# Reading a Minibinder Interface on a Gas Vesicle Protein

The target is a gas vesicle protein from Enterobacteriaceae.

Target sequence: MSEDAELEQVLALKVRDEDLMFLNNIVNQTDCGIGITLFVHGGVISGTLISGKKYYKFVADNLKAAGPSGEALSQFFERKGSTGYTSEDPSFEYPNNFLHLENVQIRNGEGKMGLLNNAMLRLKIEEIEGHILGNIS

Starting minibinder: DDKDEKLVKFIKELQELIRKASLYSIIAIDENTIEFMILTKDGKFKIYEIDLSDNFEFREIELEEDQ

Structure prediction before any mutation:
Amino acid sequence: MSEDAELEQVLALKVRDEDLMFLNNIVNQTDCGIGITLFVHGGVISGTLISGKKYYKFVADNLKAAGPSGEALSQFFERKGSTGYTSEDPSFEYPNNFLHLENVQIRNGEGKMGLLNNAMLRLKIEEIEGHILGNIS
Amino acid sequence: DDKDEKLVKFIKELQELIRKASLYSIIAIDENTIEFMILTKDGKFKIYEIDLSDNFEFREIELEEDQ
């Protein structure tokens, strides 16, 4: 086994899944939803793949309900959404290193966390070990 | 003031936790209370309740078992 083969193994562990990047680009461009199930170390995550714009708007709006400190915190997430996922430039390239999910159900190795209807996830694409299209409860 | 300094420190701590996590979620669950969940790179789900009305203390809670 050569050093090239070892490097390829390390690079494969760090490489973002191109199919996921393709889907993620579609949802960011169109603001659509795609049912998906993701396999990560520590669990299985199912939900609806959504745009980063929708994610940050939801988080910011939700946090405003948590009092004055929640409003201050919401501005942090609002700024990340406005600078990272919002543009009127038709040639704008969306970030493609994180996925965002709504209607999330998580099953971990120690137990089931159930359906996270009121929360959305932000997750690194490089940490996903596999996927299936569609929601699997 | 003192609350503002604590808030800035909390935000920096939160950013660092987010940067290290494989995934995270954050949601307001009550007035002045948020729930923050992460999946650490070693494969552990951790859930915290954080009181925003005082000193932003992280109180770890256990995952809910369905069976």

Nothing here was measured at the bench: the structures and the outcomes alike are computed predictions.

## The first strand and the strands beside it

Round 1 makes three substitutions in the binder: alanine 21 to glutamate, isoleucine 27 to leucine and alanine 28 to glycine. The predicted outcome is a large loss of binding to the target, so the starting design remains the parent sequence. In that parent, Ala21 sits in the loop after the helix, and its backbone hydrogen-bonds to the target's Lys124. Ile27 and Ala28 lie on the first strand, Ile27 against Asn118 and Ala28 against Asn62, with a backbone hydrogen bond to Asn62 as well. The modelled complex with all three changes is too uncertain to read. Glycine lacks the methyl group that touches Asn62, which may cost some packing, but the three effects can't be separated.

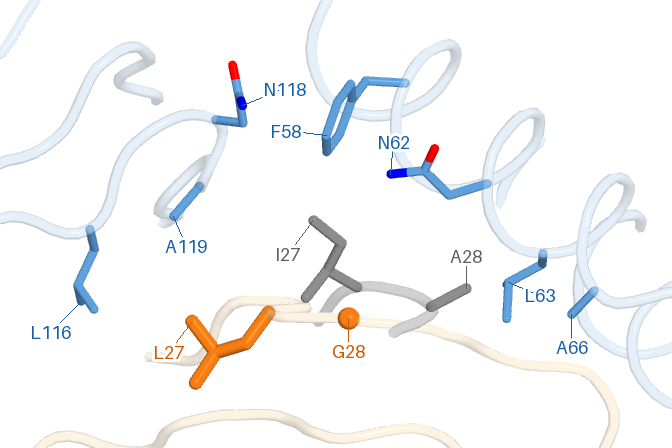
Isoleucine 27 to leucine and alanine 28 to glycine near the target's Asn62, Asn118 and Ala119, with old side chains in gray, new ones in orange and target residues in blue. These views use one predicted model apiece and draw its polar contacts as dashes; a bond that most other predictions lack is treated as absent in the text.

Round 2 tries serine 22 to glutamine, methionine 37 to leucine and leucine 52 to asparagine. Predicted verdict: a large loss, and the parent sequence stands. Ser22, on the first strand, pairs backbone to backbone with Lys124 and rests against Glu127. Met37, on the second strand, packs against Ile106. Leu52, in a later loop, meets Ser69 through both a backbone hydrogen bond and its side chain. No trustworthy arrangement emerges for the new version. One plausible factor is size, since glutamine is much bulkier than serine beside Glu127.

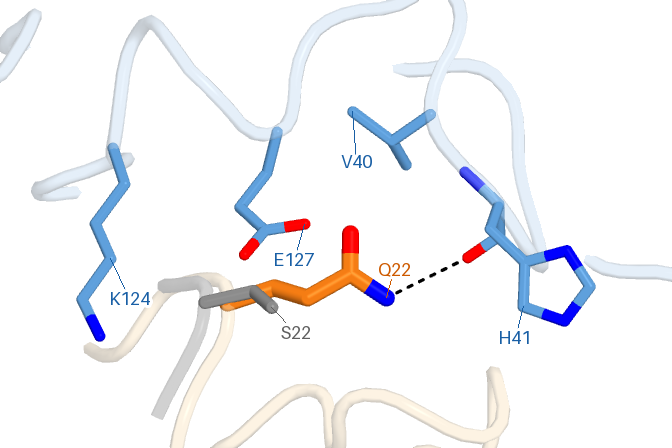
Serine 22 to glutamine, beside the target's Lys124 and Glu127.

Round 3 introduces aspartate 30 to valine and phenylalanine 45 to arginine, and what the model returns is a steep decline in binding. The parent sequence is kept. Asp30, near the end of the first strand, only grazes Ala65 and Ala66. Phe45, on the third strand, does more, packing over Gly42, Ile106 and Asn108. The contacts of the changed binder can't be read with confidence. Arginine brings a charge and gives up the aromatic ring, a likely handicap next to Ile106, though the change at residue 30 may contribute too.

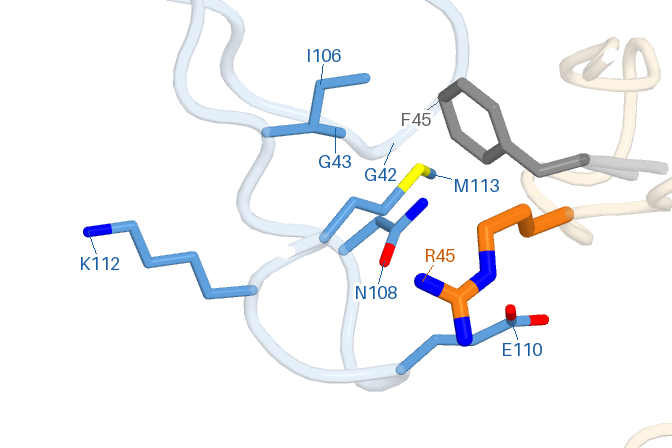
Phenylalanine 45 to arginine, near the target's Gly42, Ile106 and Asn108.

## The loops facing Ser69 and His41

In round 4, aspartate 42 to glutamate and phenylalanine 56 to tyrosine, applied to this binder, yield one predicted to bind about as well as the parent sequence, which is retained. Residue 42 sits in a loop and lightly touches His41 before and after, with its negative charge intact. Residue 56, in a loop near the binder's far end, packs against Ser69 as phenylalanine and hydrogen-bonds to Ser69 as tyrosine. One kind of contact takes the place of another. Nothing in the contacts says why the new bond brings no predicted benefit.

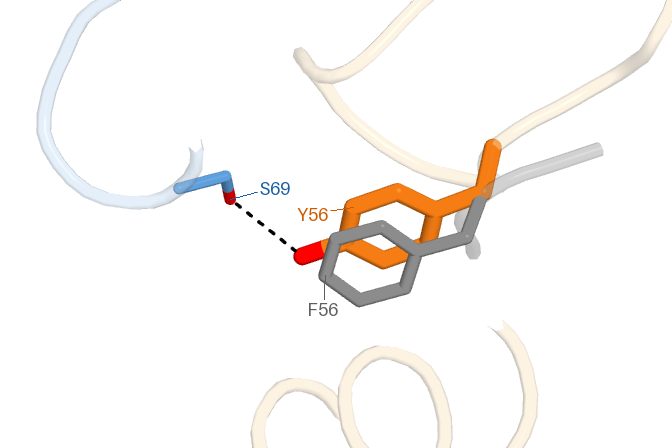
Phenylalanine 56 to tyrosine, facing the target's Ser69.

Round 5 puts lysine 3 to valine and leucine 52 to phenylalanine on the target: a probable severe impairment, by prediction. The parent sequence stays. Lys3, near the start of the helix, makes only slight contact with Ser69. Leu52 is more engaged with that same serine, through its backbone and its side chain. The model can't place the altered binder reliably, so the new contacts are unknown. Phenylalanine is larger than leucine and may crowd this spot, but the loss of lysine's charge at residue 3 comes with it.

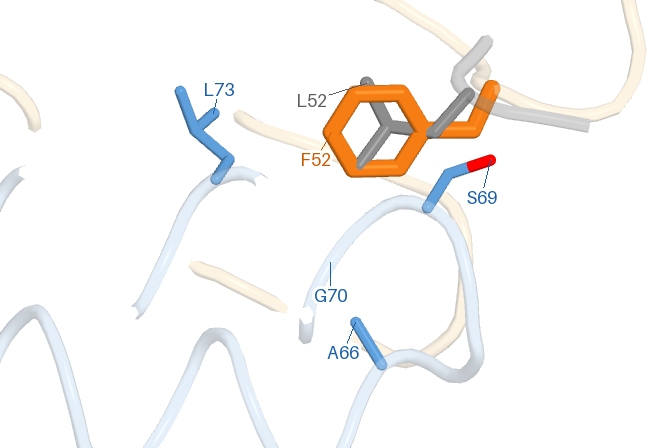
Leucine 52 to phenylalanine, near the target's Ser69, Gly70 and Leu73.

Round 6 combines isoleucine 11 to threonine with lysine 41 to arginine. The predicted binding outlook is negative, a plain loss, and the parent sequence holds. Residue 11, on the helix, brushes Leu73 both before and after. Residue 41, in a loop, lightly touches His41 as lysine and has no steady target contact as arginine. Elsewhere, the binder's Tyr24 loses a hydrogen bond to Tyr55. Threonine is more polar than isoleucine and probably suits Leu73 less well, though the pair of changes leaves this unproven.

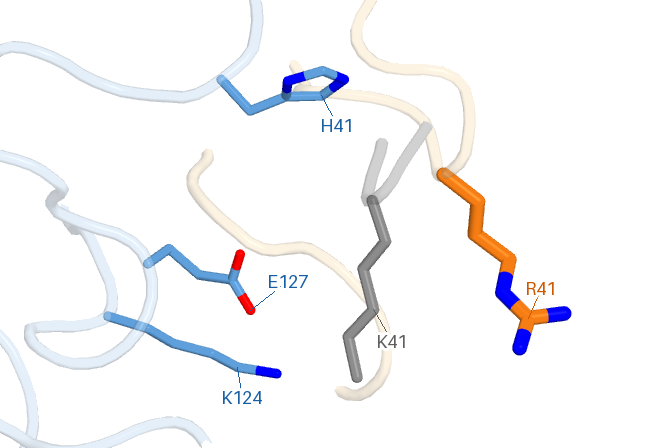
Lysine 41 to arginine, near the target's His41, Lys124 and Glu127.

## The helix end and the second strand

Round 7 changes arginine 19 to glutamate and glutamate 35 to arginine. The predicted outcome is a gain in binding to the target, and this double variant becomes the new parent sequence. Residue 19, at the end of the helix, keeps its backbone hydrogen bond to Lys124. Residue 35, on the second strand, goes from no steady contact to a light touch on Leu115. Ile11 now packs on Leu73 and Phe76, while Tyr24 loses its hydrogen bond to Tyr55, as it did in round 6. Replacing a positive side chain with a negative one near Lys124 plausibly eases repulsion, but neither substitution has been tested alone.

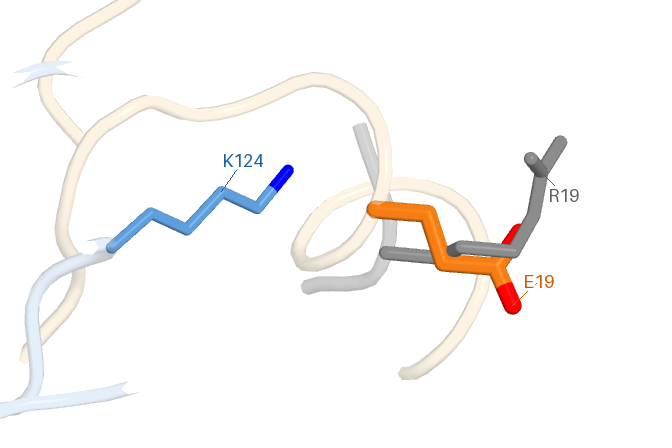
Arginine 19 to glutamate, beside the target's Lys124.

Round 8 scores glutamate 31 to lysine, methionine 37 to isoleucine and isoleucine 47 to phenylalanine. Predicted verdict: a plain loss, with the parent sequence unchanged. Residue 31, in the turn after the first strand, still grazes Ala65 and Ala66 but no longer Gly67. Residue 37 packs on Leu116 in either form. On the third strand, Ile47 covers both Met113 and Leu115, whereas phenylalanine covers only Met113. Hydrogen bonds from Lys3 to Ser69 and from the backbone of Asp42 to His41 also vanish. The reduced greasy packing at Leu115 may be part of the cost.

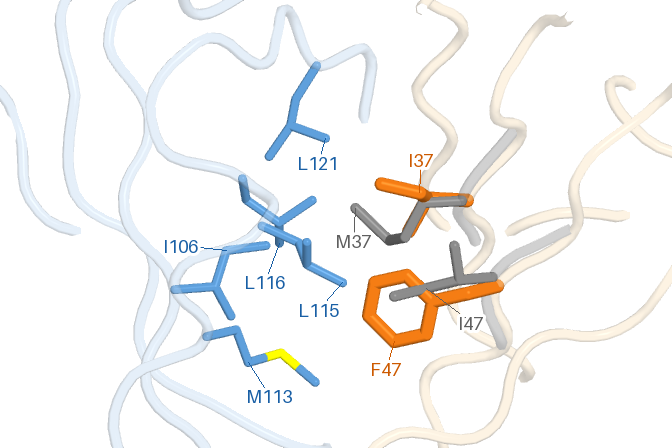
Methionine 37 to isoleucine and isoleucine 47 to phenylalanine, near the target's Met113, Leu115 and Leu116.

## The hydrophobic pocket and the edge at Lys124

Round 9 introduces isoleucine 26 to histidine and leucine 52 to phenylalanine, and what results is a sharp predicted decline in binding. The parent sequence carries on. Ile26 points from the first strand into a greasy patch formed by Val59, Leu63 and Phe77. Leu52 holds its usual place at Ser69. The model gives no dependable view of the replacements. Histidine is polar, which likely suits that patch poorly, but Leu52 changes here as well, so the blame can't be assigned.

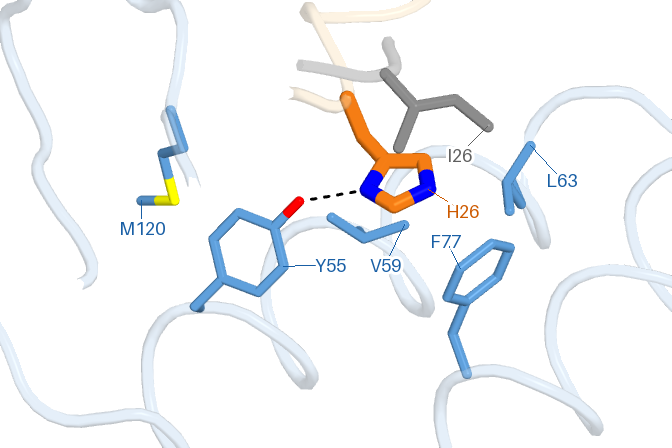
Isoleucine 26 to histidine, near the target's Val59, Leu63 and Phe77.

In round 10, alanine 21 to glycine and isoleucine 27 to valine, applied to this binder, yield a much looser predicted binder of the target, and the parent sequence stays. The whole binder shifts. Gly21 merely skims Lys124, where Ala21 had a backbone hydrogen bond, and the backbone bonds to Lys124 from Glu19 and Ser22 disappear too. Residue 27 swaps light contact with Asn118 and Ala119 for a touch on Leu63, keeping Asn62. New helix packing, including Leu14 on Phe77, doesn't make up the difference. Losing three backbone bonds to one target residue is a likely reason.

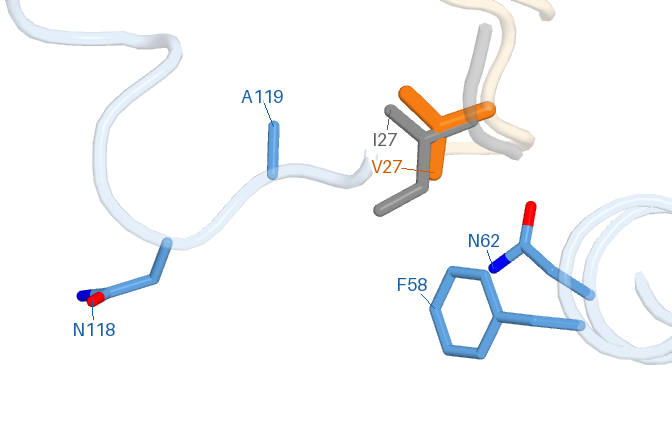
Isoleucine 27 to valine, near the target's Asn62, Asn118 and Ala119.

Round 11 puts leucine 39 to asparagine and phenylalanine 56 to histidine on the target: a probable impairment of plain size, by prediction. The parent sequence is retained. Leu39, on the second strand, packs on Val40, but asparagine finds no steady partner. At residue 56, a firm contact with Ser69 becomes a faint one. Hydrogen bonds from Lys3 to Ser69 and from the backbone of Glu19 to Lys124 are lost as well. Polar asparagine is probably a poor substitute for leucine beside Val40, though histidine 56 may share the cost.

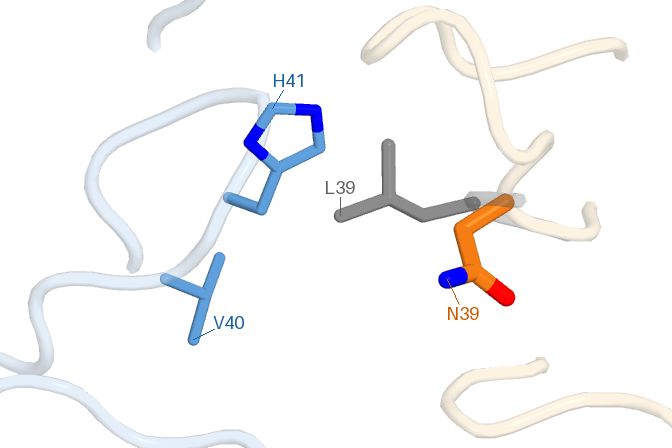
Leucine 39 to asparagine, near the target's Val40 and His41.

Round 12 pairs tyrosine 24 to tryptophan with lysine 41 to tyrosine. The predicted binding outlook is strongly negative, and the parent sequence remains. Tyr24, in the middle of the first strand, pairs backbone to backbone with Arg122, makes another hydrogen bond to it and packs against it. Lys41 forms a salt bridge with Glu127, despite sitting close to the like-charged Lys124. What replaces these contacts can't be determined. Tyrosine at residue 41 has no positive charge to offer Glu127, a plausible loss, but the tryptophan is just as much a suspect.

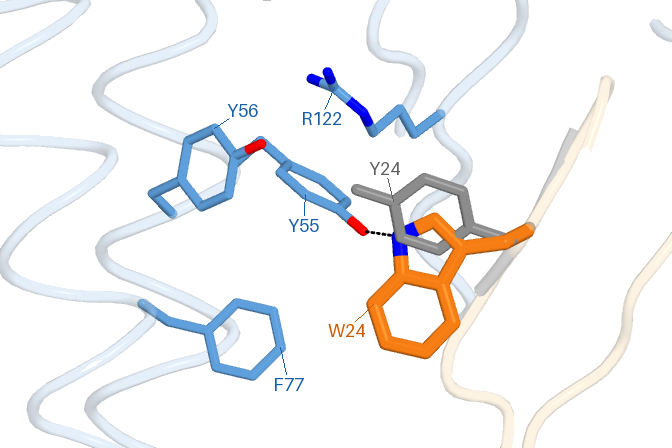
Tyrosine 24 to tryptophan, near the target's Tyr55, Phe77 and Arg122.

Round 13 makes alanine 21 to valine, leucine 23 to lysine and tyrosine 24 to phenylalanine. The predicted outcome is a large loss of binding to the target, and the parent sequence is kept. Ala21 and Tyr24 hold the Lys124 and Arg122 contacts already described. Between them, Leu23 packs among Ile45, Leu121 and Leu123. The changed complex is modelled too loosely to interpret. A charged lysine probably sits badly among those three greasy residues, but all three substitutions remain candidates.

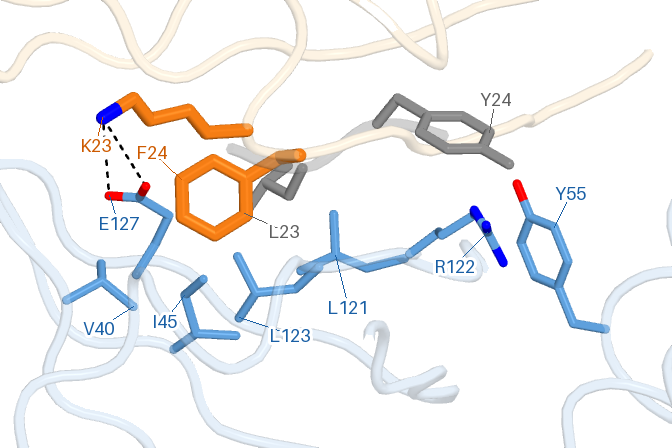
Leucine 23 to lysine and tyrosine 24 to phenylalanine, near the target's Ile45, Leu121, Arg122 and Leu123.

Round 14 scores serine 22 to asparagine and asparagine 32 to proline. Predicted verdict: a large loss, so the parent sequence stands. Ser22 still pairs with Lys124 through its backbone and rests on Glu127. Asn32, in the turn after the first strand, just reaches Ala66 and Gly67. The new contacts are unresolved. Asparagine, like the glutamine of round 2, is larger than serine and may be too big for the space by Glu127, although proline 32 could equally be responsible.

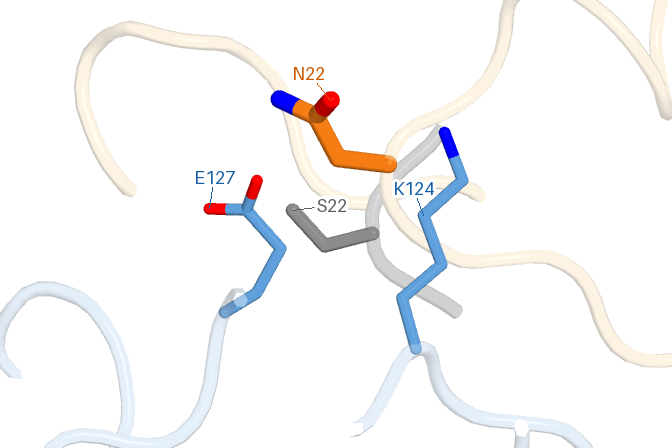
Serine 22 to asparagine, beside the target's Lys124 and Glu127.

Round 15 introduces isoleucine 26 to asparagine, phenylalanine 45 to methionine and phenylalanine 56 to leucine, and a steep predicted decline in binding follows. The parent sequence goes on unchanged. Three packing sites are altered at once: Ile26 at Val59, Leu63 and Phe77, Phe45 at Ile106, Asn108 and Met113, and Phe56 at Ser69. The model doesn't settle on a reliable arrangement. Asparagine's polar side chain is a likely mismatch for the patch around Leu63, but no single change can be held to account.

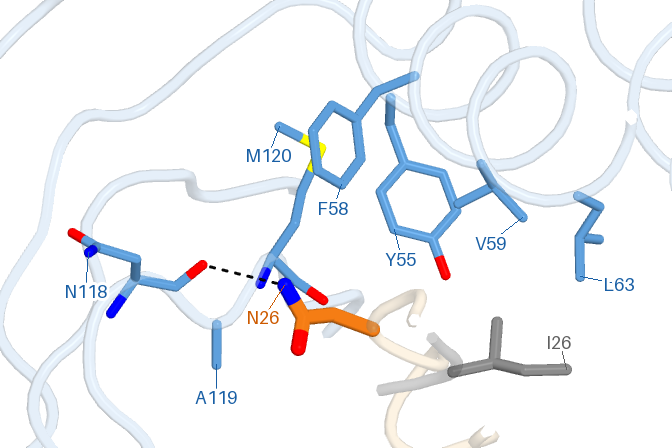
Isoleucine 26 to asparagine, near the target's Val59, Leu63 and Met120.

## The turn at residue 31 and the first strand again

In round 16, glutamate 31 to glutamine and arginine 35 to glutamate, applied to this binder, yield a much looser predicted binder, and the parent sequence stays. Residue 31 gains a backbone-to-backbone hydrogen bond with Gly67, and Met37 now packs on Ile106. Against that, residue 35 loses its touch on Leu115, and the backbone bonds from Glu19 and Ala21 to Lys124 are gone. Those two lost bonds may outweigh the one gained. Which substitution disturbs them is unclear.

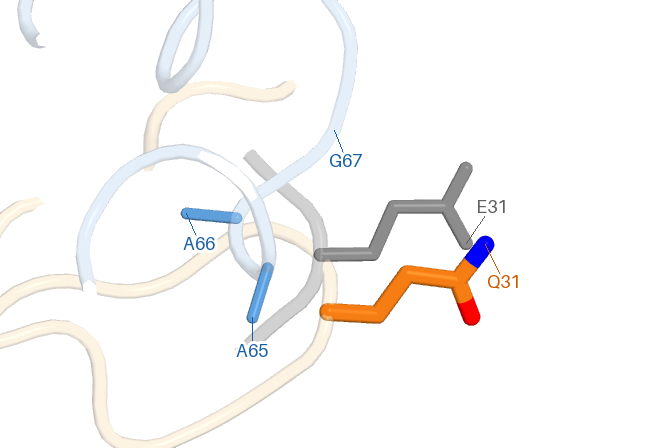
Glutamate 31 to glutamine, near the target's Ala65, Ala66 and Gly67.

Round 17 puts isoleucine 18 to methionine, serine 22 to alanine and alanine 28 to lysine on the target: a probable improvement of plain size, by prediction, and the triple variant becomes the new parent sequence. On the helix, residue 18 goes from grazing Lys124 to packing on Phe77. Ala22 keeps both the backbone pairing with Lys124 and the contact with Glu127. Lys28 keeps its backbone bond to Asn62 and extends its packing to Ala65 and Ala66. Some contacts go, among them Lys3 to Ser69 and Leu23 to Leu121. Lysine's long side chain probably covers more surface than alanine's, but the gain belongs to the three together.

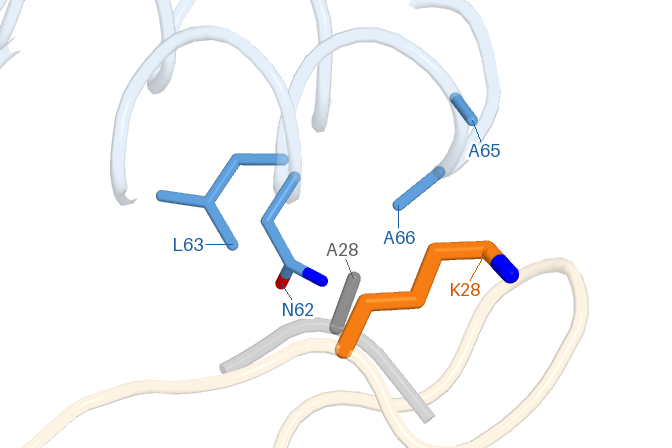
Alanine 28 to lysine, near the target's Asn62, Ala65 and Ala66.

## The resulting complex

This last parent sequence is the best design overall, and it is predicted to bind far better than the starting one. It carries five substitutions: arginine 19 to glutamate, glutamate 35 to arginine, isoleucine 18 to methionine, serine 22 to alanine and alanine 28 to lysine.

Final design: DDKDEKLVKFIKELQELMEKAALYSIIKIDENTIRFMILTKDGKFKIYEIDLSDNFEFREIELEEDQ

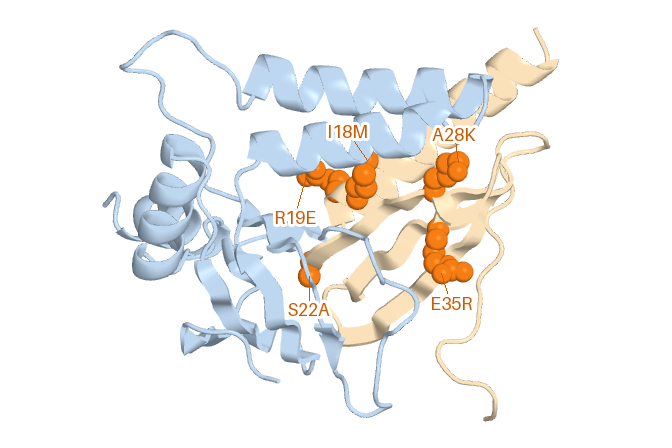
The whole final complex, with the target in pale blue, the binder in pale orange and the side chains that differ from the start as orange spheres.

## What this target wants from a binder

The predictions favor a first strand that pairs closely with the target's edge. In the final model, the backbones of residues 19, 21 and 22 bond to Lys124, that of Tyr24 to Arg122 and that of Lys28 to Asn62. Residue 21 seems best left as alanine, since glutamate, glycine and valine all came with large predicted losses. Residue 22 appears to want a small side chain: alanine was part of a gain, while glutamine and asparagine were part of losses. Tyr24 also looks worth keeping, as neither tryptophan nor phenylalanine came through well.

Greasy side chains suit the positions facing greasy target residues. Ile26 fills the patch at Val59, Leu63 and Phe77, where both polar replacements fell in failing combinations. Leu23, Leu39, Phe45 and Ile47 are likewise best kept, on present evidence. Even close relatives carry risk: leucine or valine at residue 27, and leucine or isoleucine at 37, all appeared in losing sets. Near Ser69, Leu52 tolerated neither asparagine nor phenylalanine in the combinations tried, while residue 56 accepted tyrosine at no predicted cost but fared worse in sets with histidine or leucine.

Charge matters at the rim. The predictions favor glutamate at residue 19 near Lys124, lysine at 41 opposite Glu127, arginine at 35 by Leu115 and lysine at 28 over Ala65 and Ala66. What to avoid is a polar or charged group in the greasy patches, extra bulk at residue 22, and anything that disturbs the backbone bonds to Lys124. Most of these substitutions were tested in company, so each lesson is a lead to test singly, not a settled rule.